The target is an oxidoreductase molybdopterin-binding domain protein from an unclassified Bacteriovorax: MKGIFTILLALVFISNANARVPRQKIHLVGNYDKSIKSSFKVDFLNKYKLKKIKIRDPYQDNNFYEFEGLSLADIFNYFGPKAKSLDVVAINLYKINFKRNHPRAKKTFFVFKENGKFINVDKMGPMRIVRDYQGIIKDTDLALEGVEWVWMIKELRFE

The starting design is a 78-residue, three-helix minibinder: MTLEEKVAKYQAKWNAYVAEWDGGGSGDSDEKFPESLSNLPEEKRDRYLKAFDAAENDQQAGFVLQALLTAIRKASEQ

Computed backbone of the complex, before any changes:
Amino acid sequence: MKGIFTILLALVFISNANARVPRQKIHLVGNYDKSIKSSFKVDFLNKYKLKKIKIRDPYQDNNFYEFEGLSLADIFNYFGPKAKSLDVVAINLYKINFKRNHPRAKKTFFVFKENGKFINVDKMGPMRIVRDYQGIIKDTDLALEGVEWVWMIKELRFE
Amino acid sequence: MTLEEKVAKYQAKWNAYVAEWDGGGSGDSDEKFPESLSNLPEEKRDRYLKAFDAAENDQQAGFVLQALLTAIRKASEQ
Repeated sequence: MKGIFTILLALVFISNANARVPRQKIHLVGNYDKSIKSSFKVDFLNKYKLKKIKIRDPYQDNNFYEFEGLSLADIFNYFGPKAKSLDVVAINLYKINFKRNHPRAKKTFFVFKENGKFINVDKMGPMRIVRDYQGIIKDTDLALEGVEWVWMIKELRFE
Repeated sequence: MTLEEKVAKYQAKWNAYVAEWDGGGSGDSDEKFPESLSNLPEEKRDRYLKAFDAAENDQQAGFVLQALLTAIRKASEQ
């Protein structure tokens, strides 16, 4: 019975559609809600009211993907309720600043799942920004149009 | 640089950044990079090379790399 039970348990885990949680941690820095741990893996985000959004991803051949995560507005409200701005810092130290009143705060999403699966680093996870208003981008413009599409986010710095 | 050289360069930089990330080195990726770019549609090779040349930093180059790897994976499934 040992081998049979092992196989059945493995099948149940596979049907859950959630792969292993990415090992990389996101760090909170600065003027964030100090009741929250200063670093976490992205499965921590499951405790919040997440949004599921279908977005055309110009960096994935303009295909549609269902992403799951938090809007920029949610990020401010949940993590930096007293902060006026946020630096989003990628693993290569690229960063961009968002003000709390950013005009597209409800259409800019910090996502950690794609089509029901955690986003691993080979797909520029564990967390990345996608935007719910980007049209088709020509291949030759991919680099220049990506300013707010921050990938491999490692730090959220509230100010 | 050739497209192959650009891919190798940015893949190596990306792997080095991941190795230094707090919480662990290589991720739990369920995808493998192809060994060659032979599955890339010929018409797209020049376009991706131009896109890499336009990148002003490693993040922008990463955007191009992801798009390229997606196109290769899609082509290999035909």

The target site consists mostly of loops. It offers nonpolar and aromatic side chains, including Y59, I91, V121, M124, W149, W151 and M152, along with a short helix bearing L142 and A143. Its charged residues include R20, D61, D122 and D139.

All structures and outcomes here come from calculation, with no affinity measured. The starting design, which has no reliable predicted placement on the target, is the first running best.

## Trial 1: Y17H, D22Y, D28E, A67V

Combining Y17H and D22Y in helix 1, D28E in a loop and A67V in helix 3 is predicted to be deleterious. Neither design docks convincingly, so contacts cannot explain the decline.

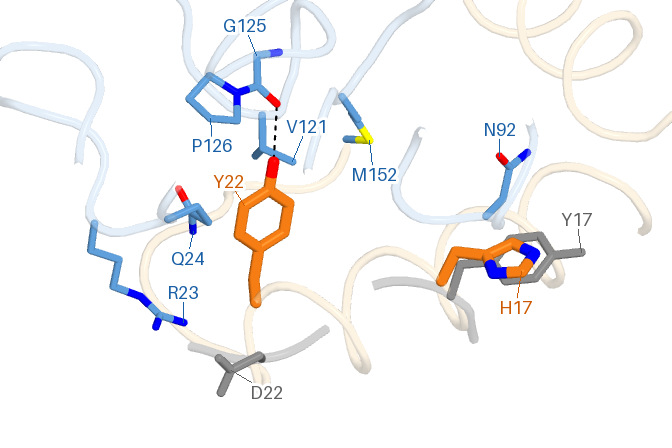
D22Y and Y17H near target R23, Q24 and M152, with the old binder laid onto the new pose, old side chains gray, new ones orange and target residues blue. These views use one predicted model apiece and draw its polar contacts as dashes; some don't hold up in repeat predictions, and the text doesn't count them.

## Trial 2: Y17W

Y17W, in helix 1, is predicted to be neutral. The aromatic side chain grows, but the binder's placement stays uncertain.

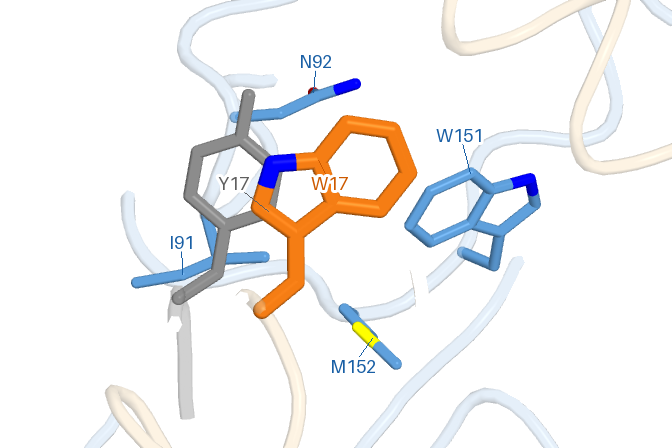
Y17W with target I91, N92, W151 and M152.

## Trial 3: N57H

The loop mutation N57H leaves the score about level. Exchanging an amide for an imidazole ring yields no dependable binding mode.

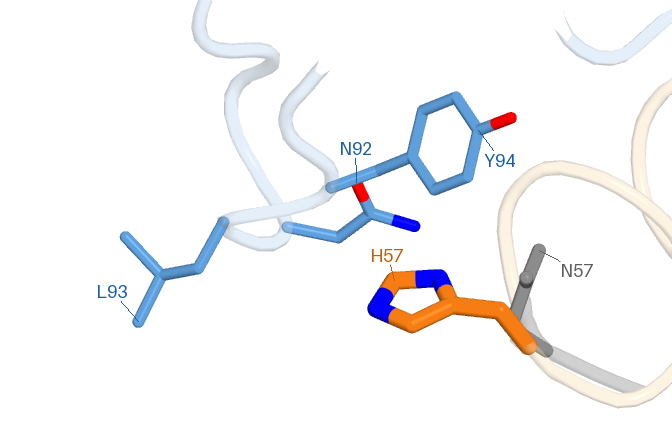
N57H beside target N92, L93 and Y94.

## Trial 4: D58T

For D58T, in helix 3, the predicted effect is negligible. Removing this negative charge does not settle the binder on the target.

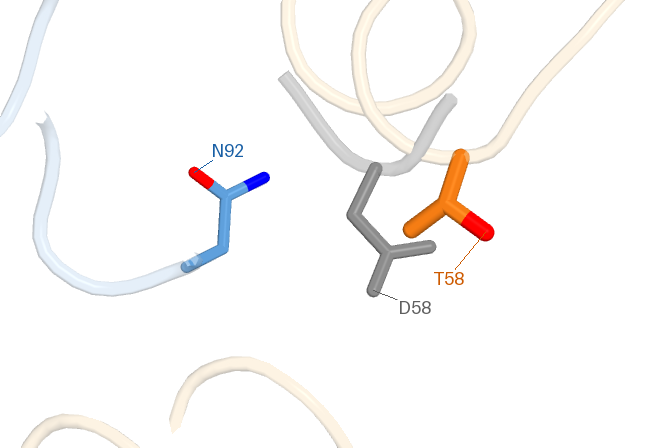
D58T near target N92.

## Trial 5: A51Q

A51Q, in helix 2, is neither favored nor disfavored. A longer, polar side chain replaces a methyl group, and the docking remains unresolved.

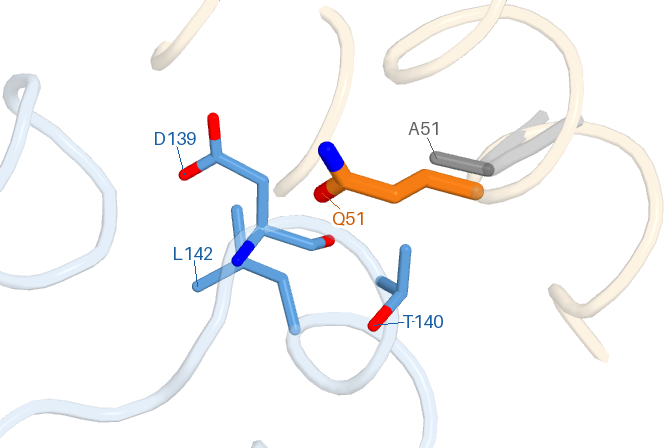
A51Q with target D139, T140 and L142.

## Trial 6: Y17Q, S26E, Q59F, A67V

Together, Y17Q in helix 1, S26E in a loop, and Q59F and A67V in helix 3 are predicted to be neutral. Helix 3 becomes more hydrophobic without a trustworthy interface emerging. The starting design remains the running best.

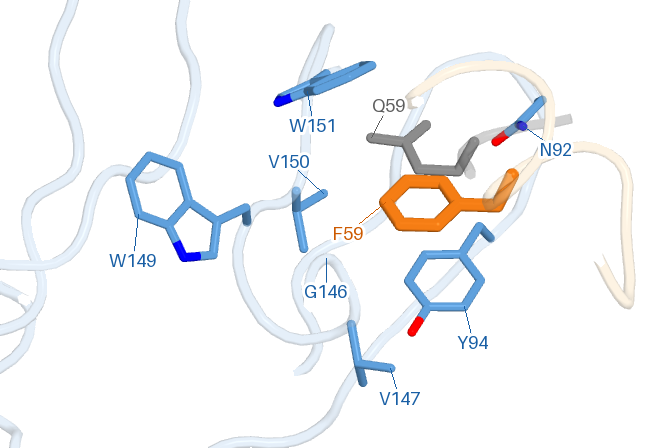
Q59F among target Y94, V150 and W151.

## Trial 7: F63L

F63L, in helix 3, is strongly favored by the calculation and becomes the running best. The binder now adopts a well-defined pose, with L63 nestled against target Y59, G146, W149 and W151.

Both side chains are hydrophobic, so shape is the likely difference. A compact, branched leucine may fit among these aromatic residues where a rigid phenyl ring cannot. Because the mutation comes alone, the gain belongs to it.

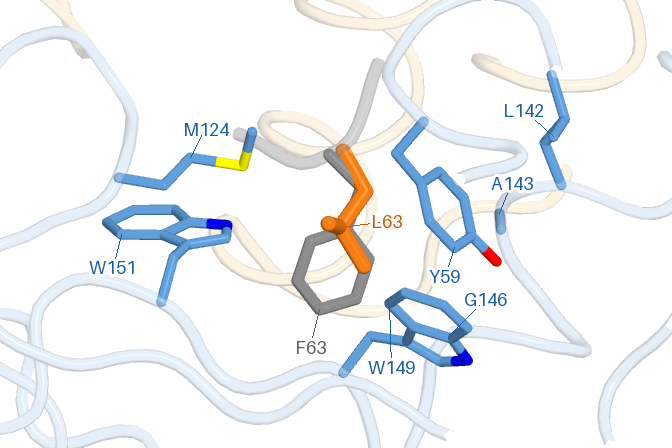
F63L among target Y59, G146, W149 and W151.

## Trial 8: K50Q, A55I, N57M, T70Y

The set of K50Q in helix 2, A55I and N57M in the next loop, and T70Y in helix 3 is far inferior by the score. In the running best, binder K50 meets target T140, A55 grazes target A143, N57 lies against target Y94, and T70 touches target Q60 and D61. The variant has no reliable placement. Added bulk at 55 or 70 could crowd the interface, but no single mutation can be blamed.

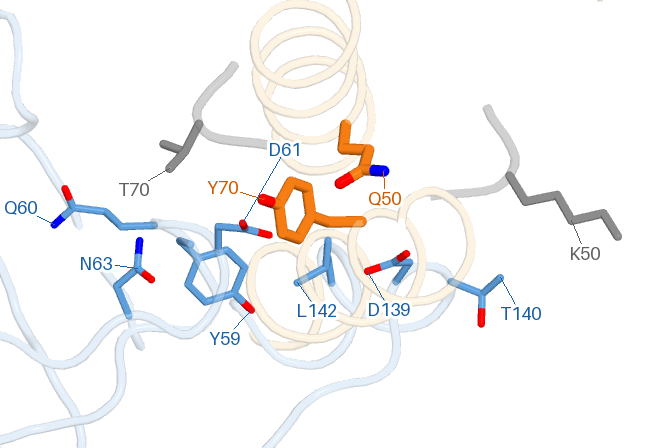
T70Y and K50Q near target Q60, D61 and T140, with the variant laid onto the earlier pose.

## Trial 9: W14I

The predicted effect of W14I, in helix 1, is negative. Binder W14 spans target M124, W151 and M152, whereas isoleucine reaches only M124. Its neighbors shift too, with binder Y17 trading target W151 and M152 for I91. A broad ring probably covers this patch better than a short, branched side chain, and W14 stays.

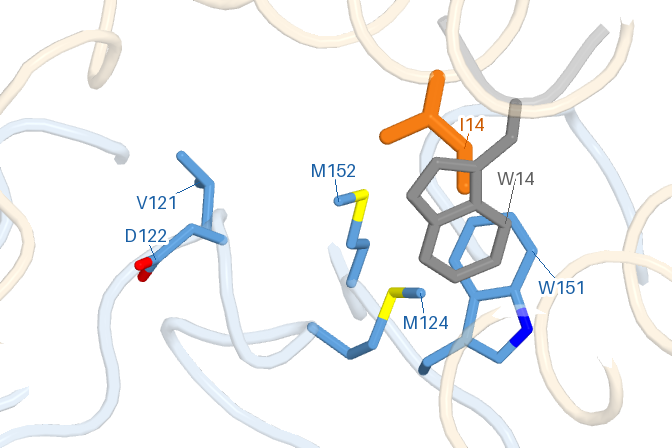
W14I with target M124, W151 and M152.

## Trial 10: Y17W, W21F, Q66M, T70N

Y17W and W21F in helix 1, with Q66M and T70N in helix 3, are predicted to be beneficial. All four join F63L in the running best.

Binder W17 keeps target N92 and W151 and exchanges M152 for I91. F21 gives up a backbone hydrogen bond to target Q24, but retains its packing, including against I91, V121, P126 and M152, and adds I153. M66 meets target M124 as glutamine did, now as a nonpolar partner. N70 loses contact with target D61 but hydrogen-bonds to the backbone of target Y59.

Any of these could contribute. Y17W alone was neutral earlier, but in a binder with no settled pose, which says little about its role here.

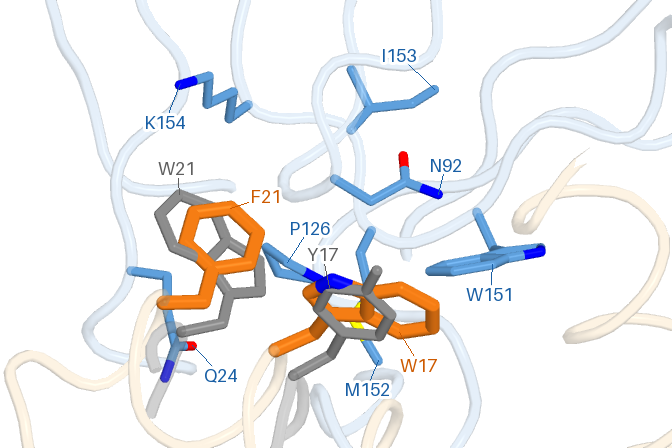
W21F and Y17W with target Q24, N92, P126, W151 and I153.

## Trial 11: E20D, S29K, A51E, K74P

The calculation disfavors E20D in helix 1, S29K in a loop, A51E in helix 2 and K74P in helix 3 as a group. Binder D20 still touches target I91, and E51 gains hydrogen bonds to the backbone of target L142 and A143. However, the hydrogen bond from S29 to target D122 disappears, as do the salt bridges from K74 to target D61 and from R47 to target D139. These losses, perhaps with proline distorting the helix, seem to outweigh the gains.

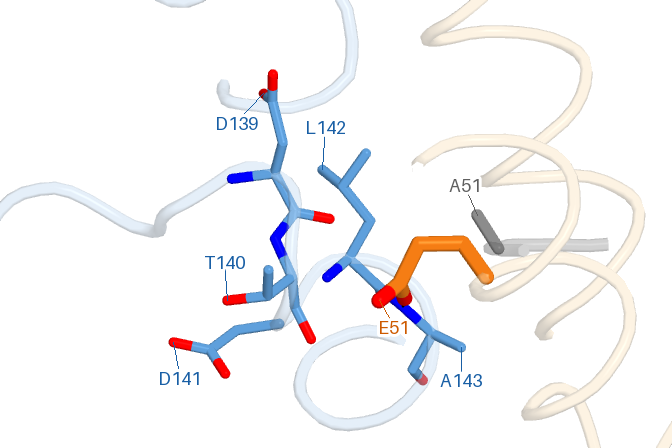
A51E beside target D139, T140, L142 and A143.

## Trial 12: W17L, F21W, E31D, R47G

W17L and F21W in helix 1, E31D in a loop and R47G in helix 2 have a neutral predicted effect and are not kept. Binder L17 still reaches target N92 and W151, while W21 restores the backbone hydrogen bond to target Q24. D31 lets go of target D122 and K123, and G47 cannot form the salt bridge to target D139. Either those contacts matter little or gains elsewhere offset their loss.

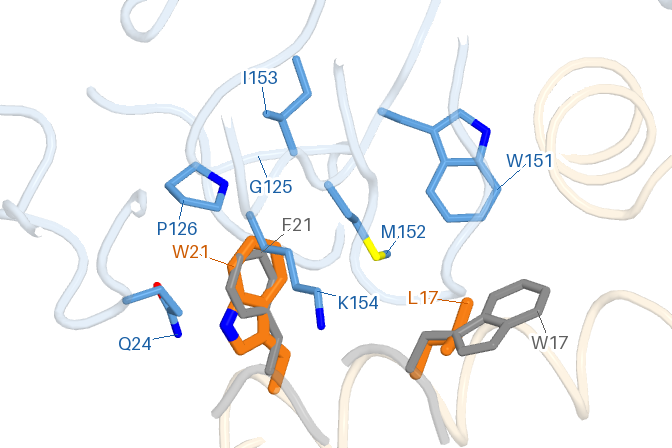
F21W and W17L with target Q24, P126, W151 and M152.

## Trial 13: V64K

V64K, in helix 3, is predicted to be strongly deleterious. Binder V64 rests against target L142 and A143, and with lysine the docking becomes uncertain. The likely cause is a long, charged side chain forced against a small nonpolar surface.

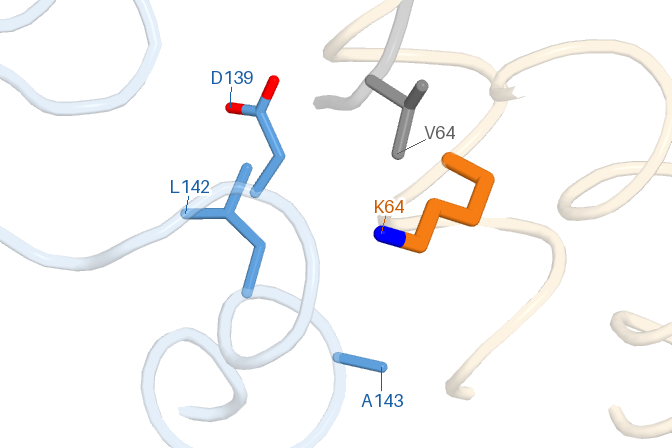
V64K near target D139, L142 and A143.

## Trial 14: F21D, D28Y, Y48N, Q60I

With F21D in helix 1, D28Y in a loop, Y48N in helix 2 and Q60I in helix 3, the design is far inferior by the score. No dependable pose remains. Beforehand, binder F21 fills a largely hydrophobic patch, D28 forms a salt bridge with target R20, and binder Y48 and Q60 touch target L142 and A143, respectively. Burying aspartate in place of F21 is plausibly costly, though its effect is not isolated.

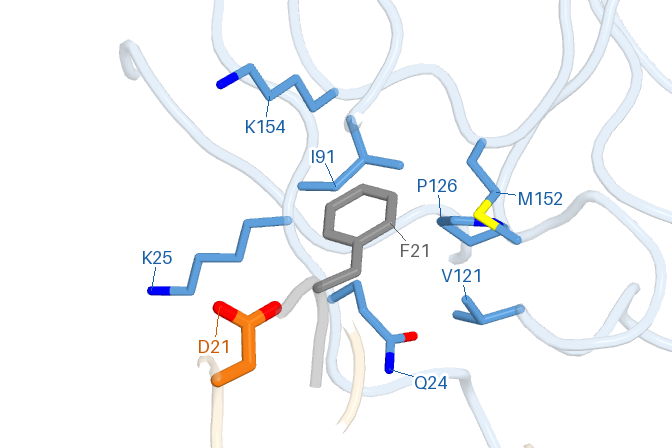
F21D among target I91, V121, P126 and M152, with the variant laid onto the earlier pose.

## Trial 15: A54K

A54K, in helix 2, is predicted to be neutral and is not carried forward. The lysine keeps contact with target L144 and adds a salt bridge to target D141, while binder K44 loses its bridge to target D139. One ion pair appears simply to replace another.

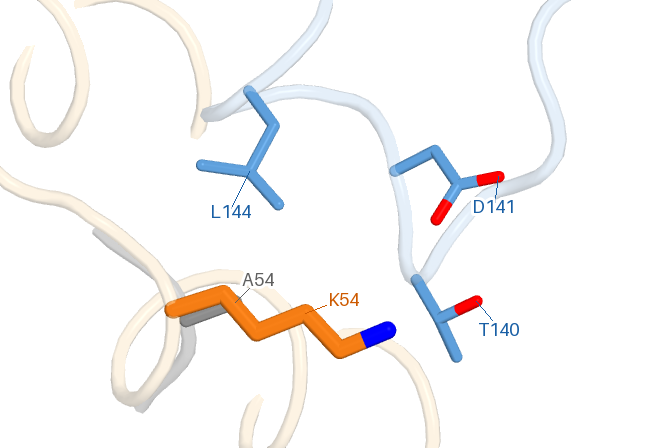
A54K with target T140, D141 and L144.

## Trial 16: D28E, A51L, L63M, A67I

The predicted effect of D28E in a loop, A51L in helix 2, and L63M and A67I in helix 3 is sharply negative. The binder loses its defined placement. In the running best, D28 pairs with target R20, L63 sits among the target's aromatics, and the small A51 and A67 lie against target T140 and Y59, respectively. Each replacement keeps its chemical class but is longer or bulkier, which suggests crowding.

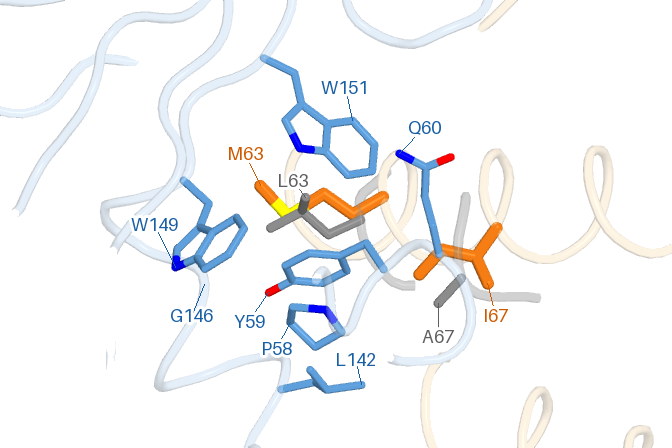
L63M and A67I with target Y59, G146, W149 and W151.

## Trial 17: E20M, D22S, Q60E, G62W

E20M and D22S in helix 1, together with Q60E and G62W in helix 3, are heavily disfavored by the calculation. The variant cannot be placed reliably. Previously, binder E20 touches target I91, D22 hydrogen-bonds to target Q24, binder Q60 meets target A143, and G62 just brushes target W151. There may be no room for tryptophan at 62, although the other mutations could share the cost.

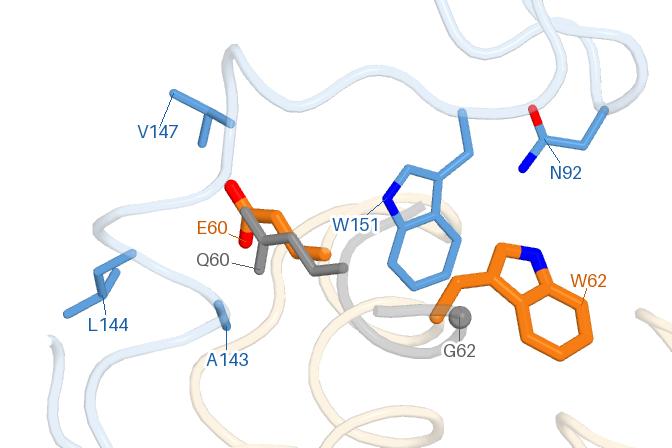
Q60E and G62W near target A143, L144 and W151.

## Trial 18: W14F

W14F, in helix 1, is about equal by the score, so the running best keeps W14. Phenylalanine loses the hydrogen bond to the backbone of target D122 but still covers target M124, W151 and M152, and binder Q59 gains a hydrogen bond to target W151. Set beside W14I, this suggests that aromatic coverage matters more than tryptophan's hydrogen bond.

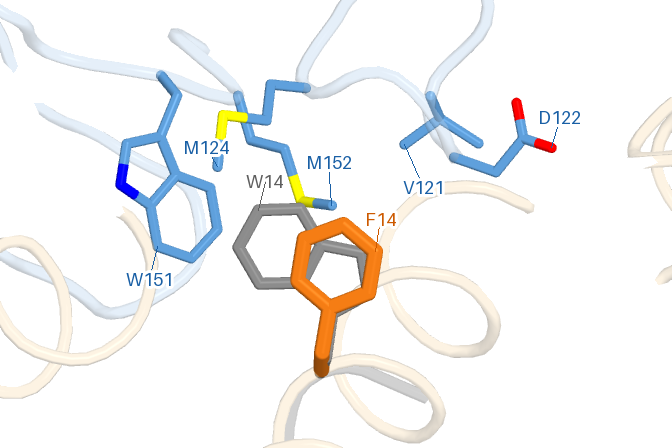
W14F with target D122, M124, W151 and M152.

## Trial 19: F21L, Q59R, M66S, K74E

F21L in helix 1, combined with Q59R, M66S and K74E in helix 3, is predicted to be highly deleterious. No convincing pose survives. The mutations shrink two hydrophobic side chains, put a charge where binder Q59 met target Y94, V150 and W151, and reverse the charge facing target D61. Each is a plausible liability, and their effects cannot be separated.

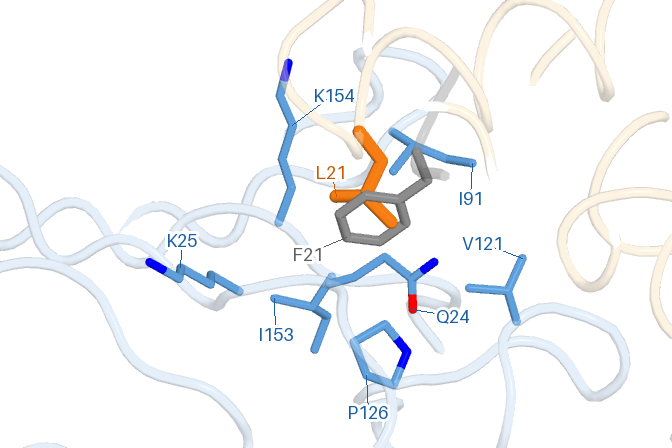
F21L among target Q24, I91, V121 and P126.

## The final design

The overall best is the design from trial 10, far superior to the start by the score. It carries Y17W, W21F, F63L, Q66M and T70N, and its interface is confidently predicted.

Its sequence is: MTLEEKVAKYQAKWNAWVAEFDGGGSGDSDEKFPESLSNLPEEKRDRYLKAFDAAENDQQAGLVLMALLNAIRKASEQ

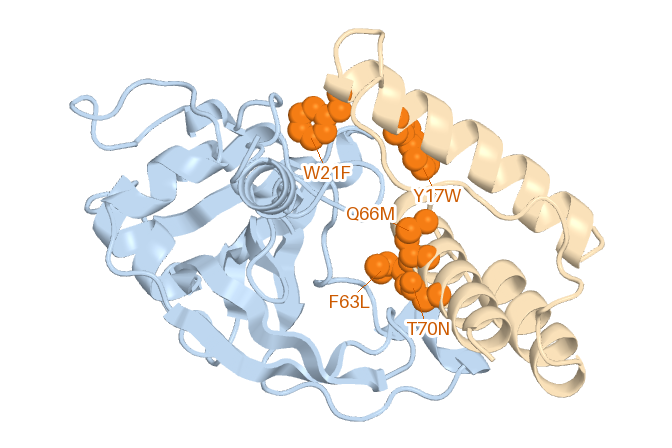
The final complex, with the target pale blue, the binder pale orange and side chains that differ from the start as orange spheres.

## What this target wants

The predictions favor a closely fitted hydrophobic face on binder helices 1 and 3. Single mutations give the clearest evidence: leucine at 63 against target Y59, W149 and W151; a small nonpolar residue such as valine at 64 against target L142 and A143; and tryptophan or phenylalanine at 14 across target M124, W151 and M152.

Grouped mutations more tentatively support an aromatic ring at 21, a hydrophobic residue at 17, methionine at 66, and hydrogen-bonding amides at 59 and 70. Around this core, the modelled interface pairs binder D28 with target R20, S29 with target D122, and K74 with target D61. The salt bridges from helix 2 appear more interchangeable.

The calculations argue against phenylalanine at 63, lysine at 64 and isoleucine at 14. With less certainty, they also discourage losing the ring at 21, placing proline or an acid at 74, and adding bulk at close-set binder positions such as 55, 62 and 67.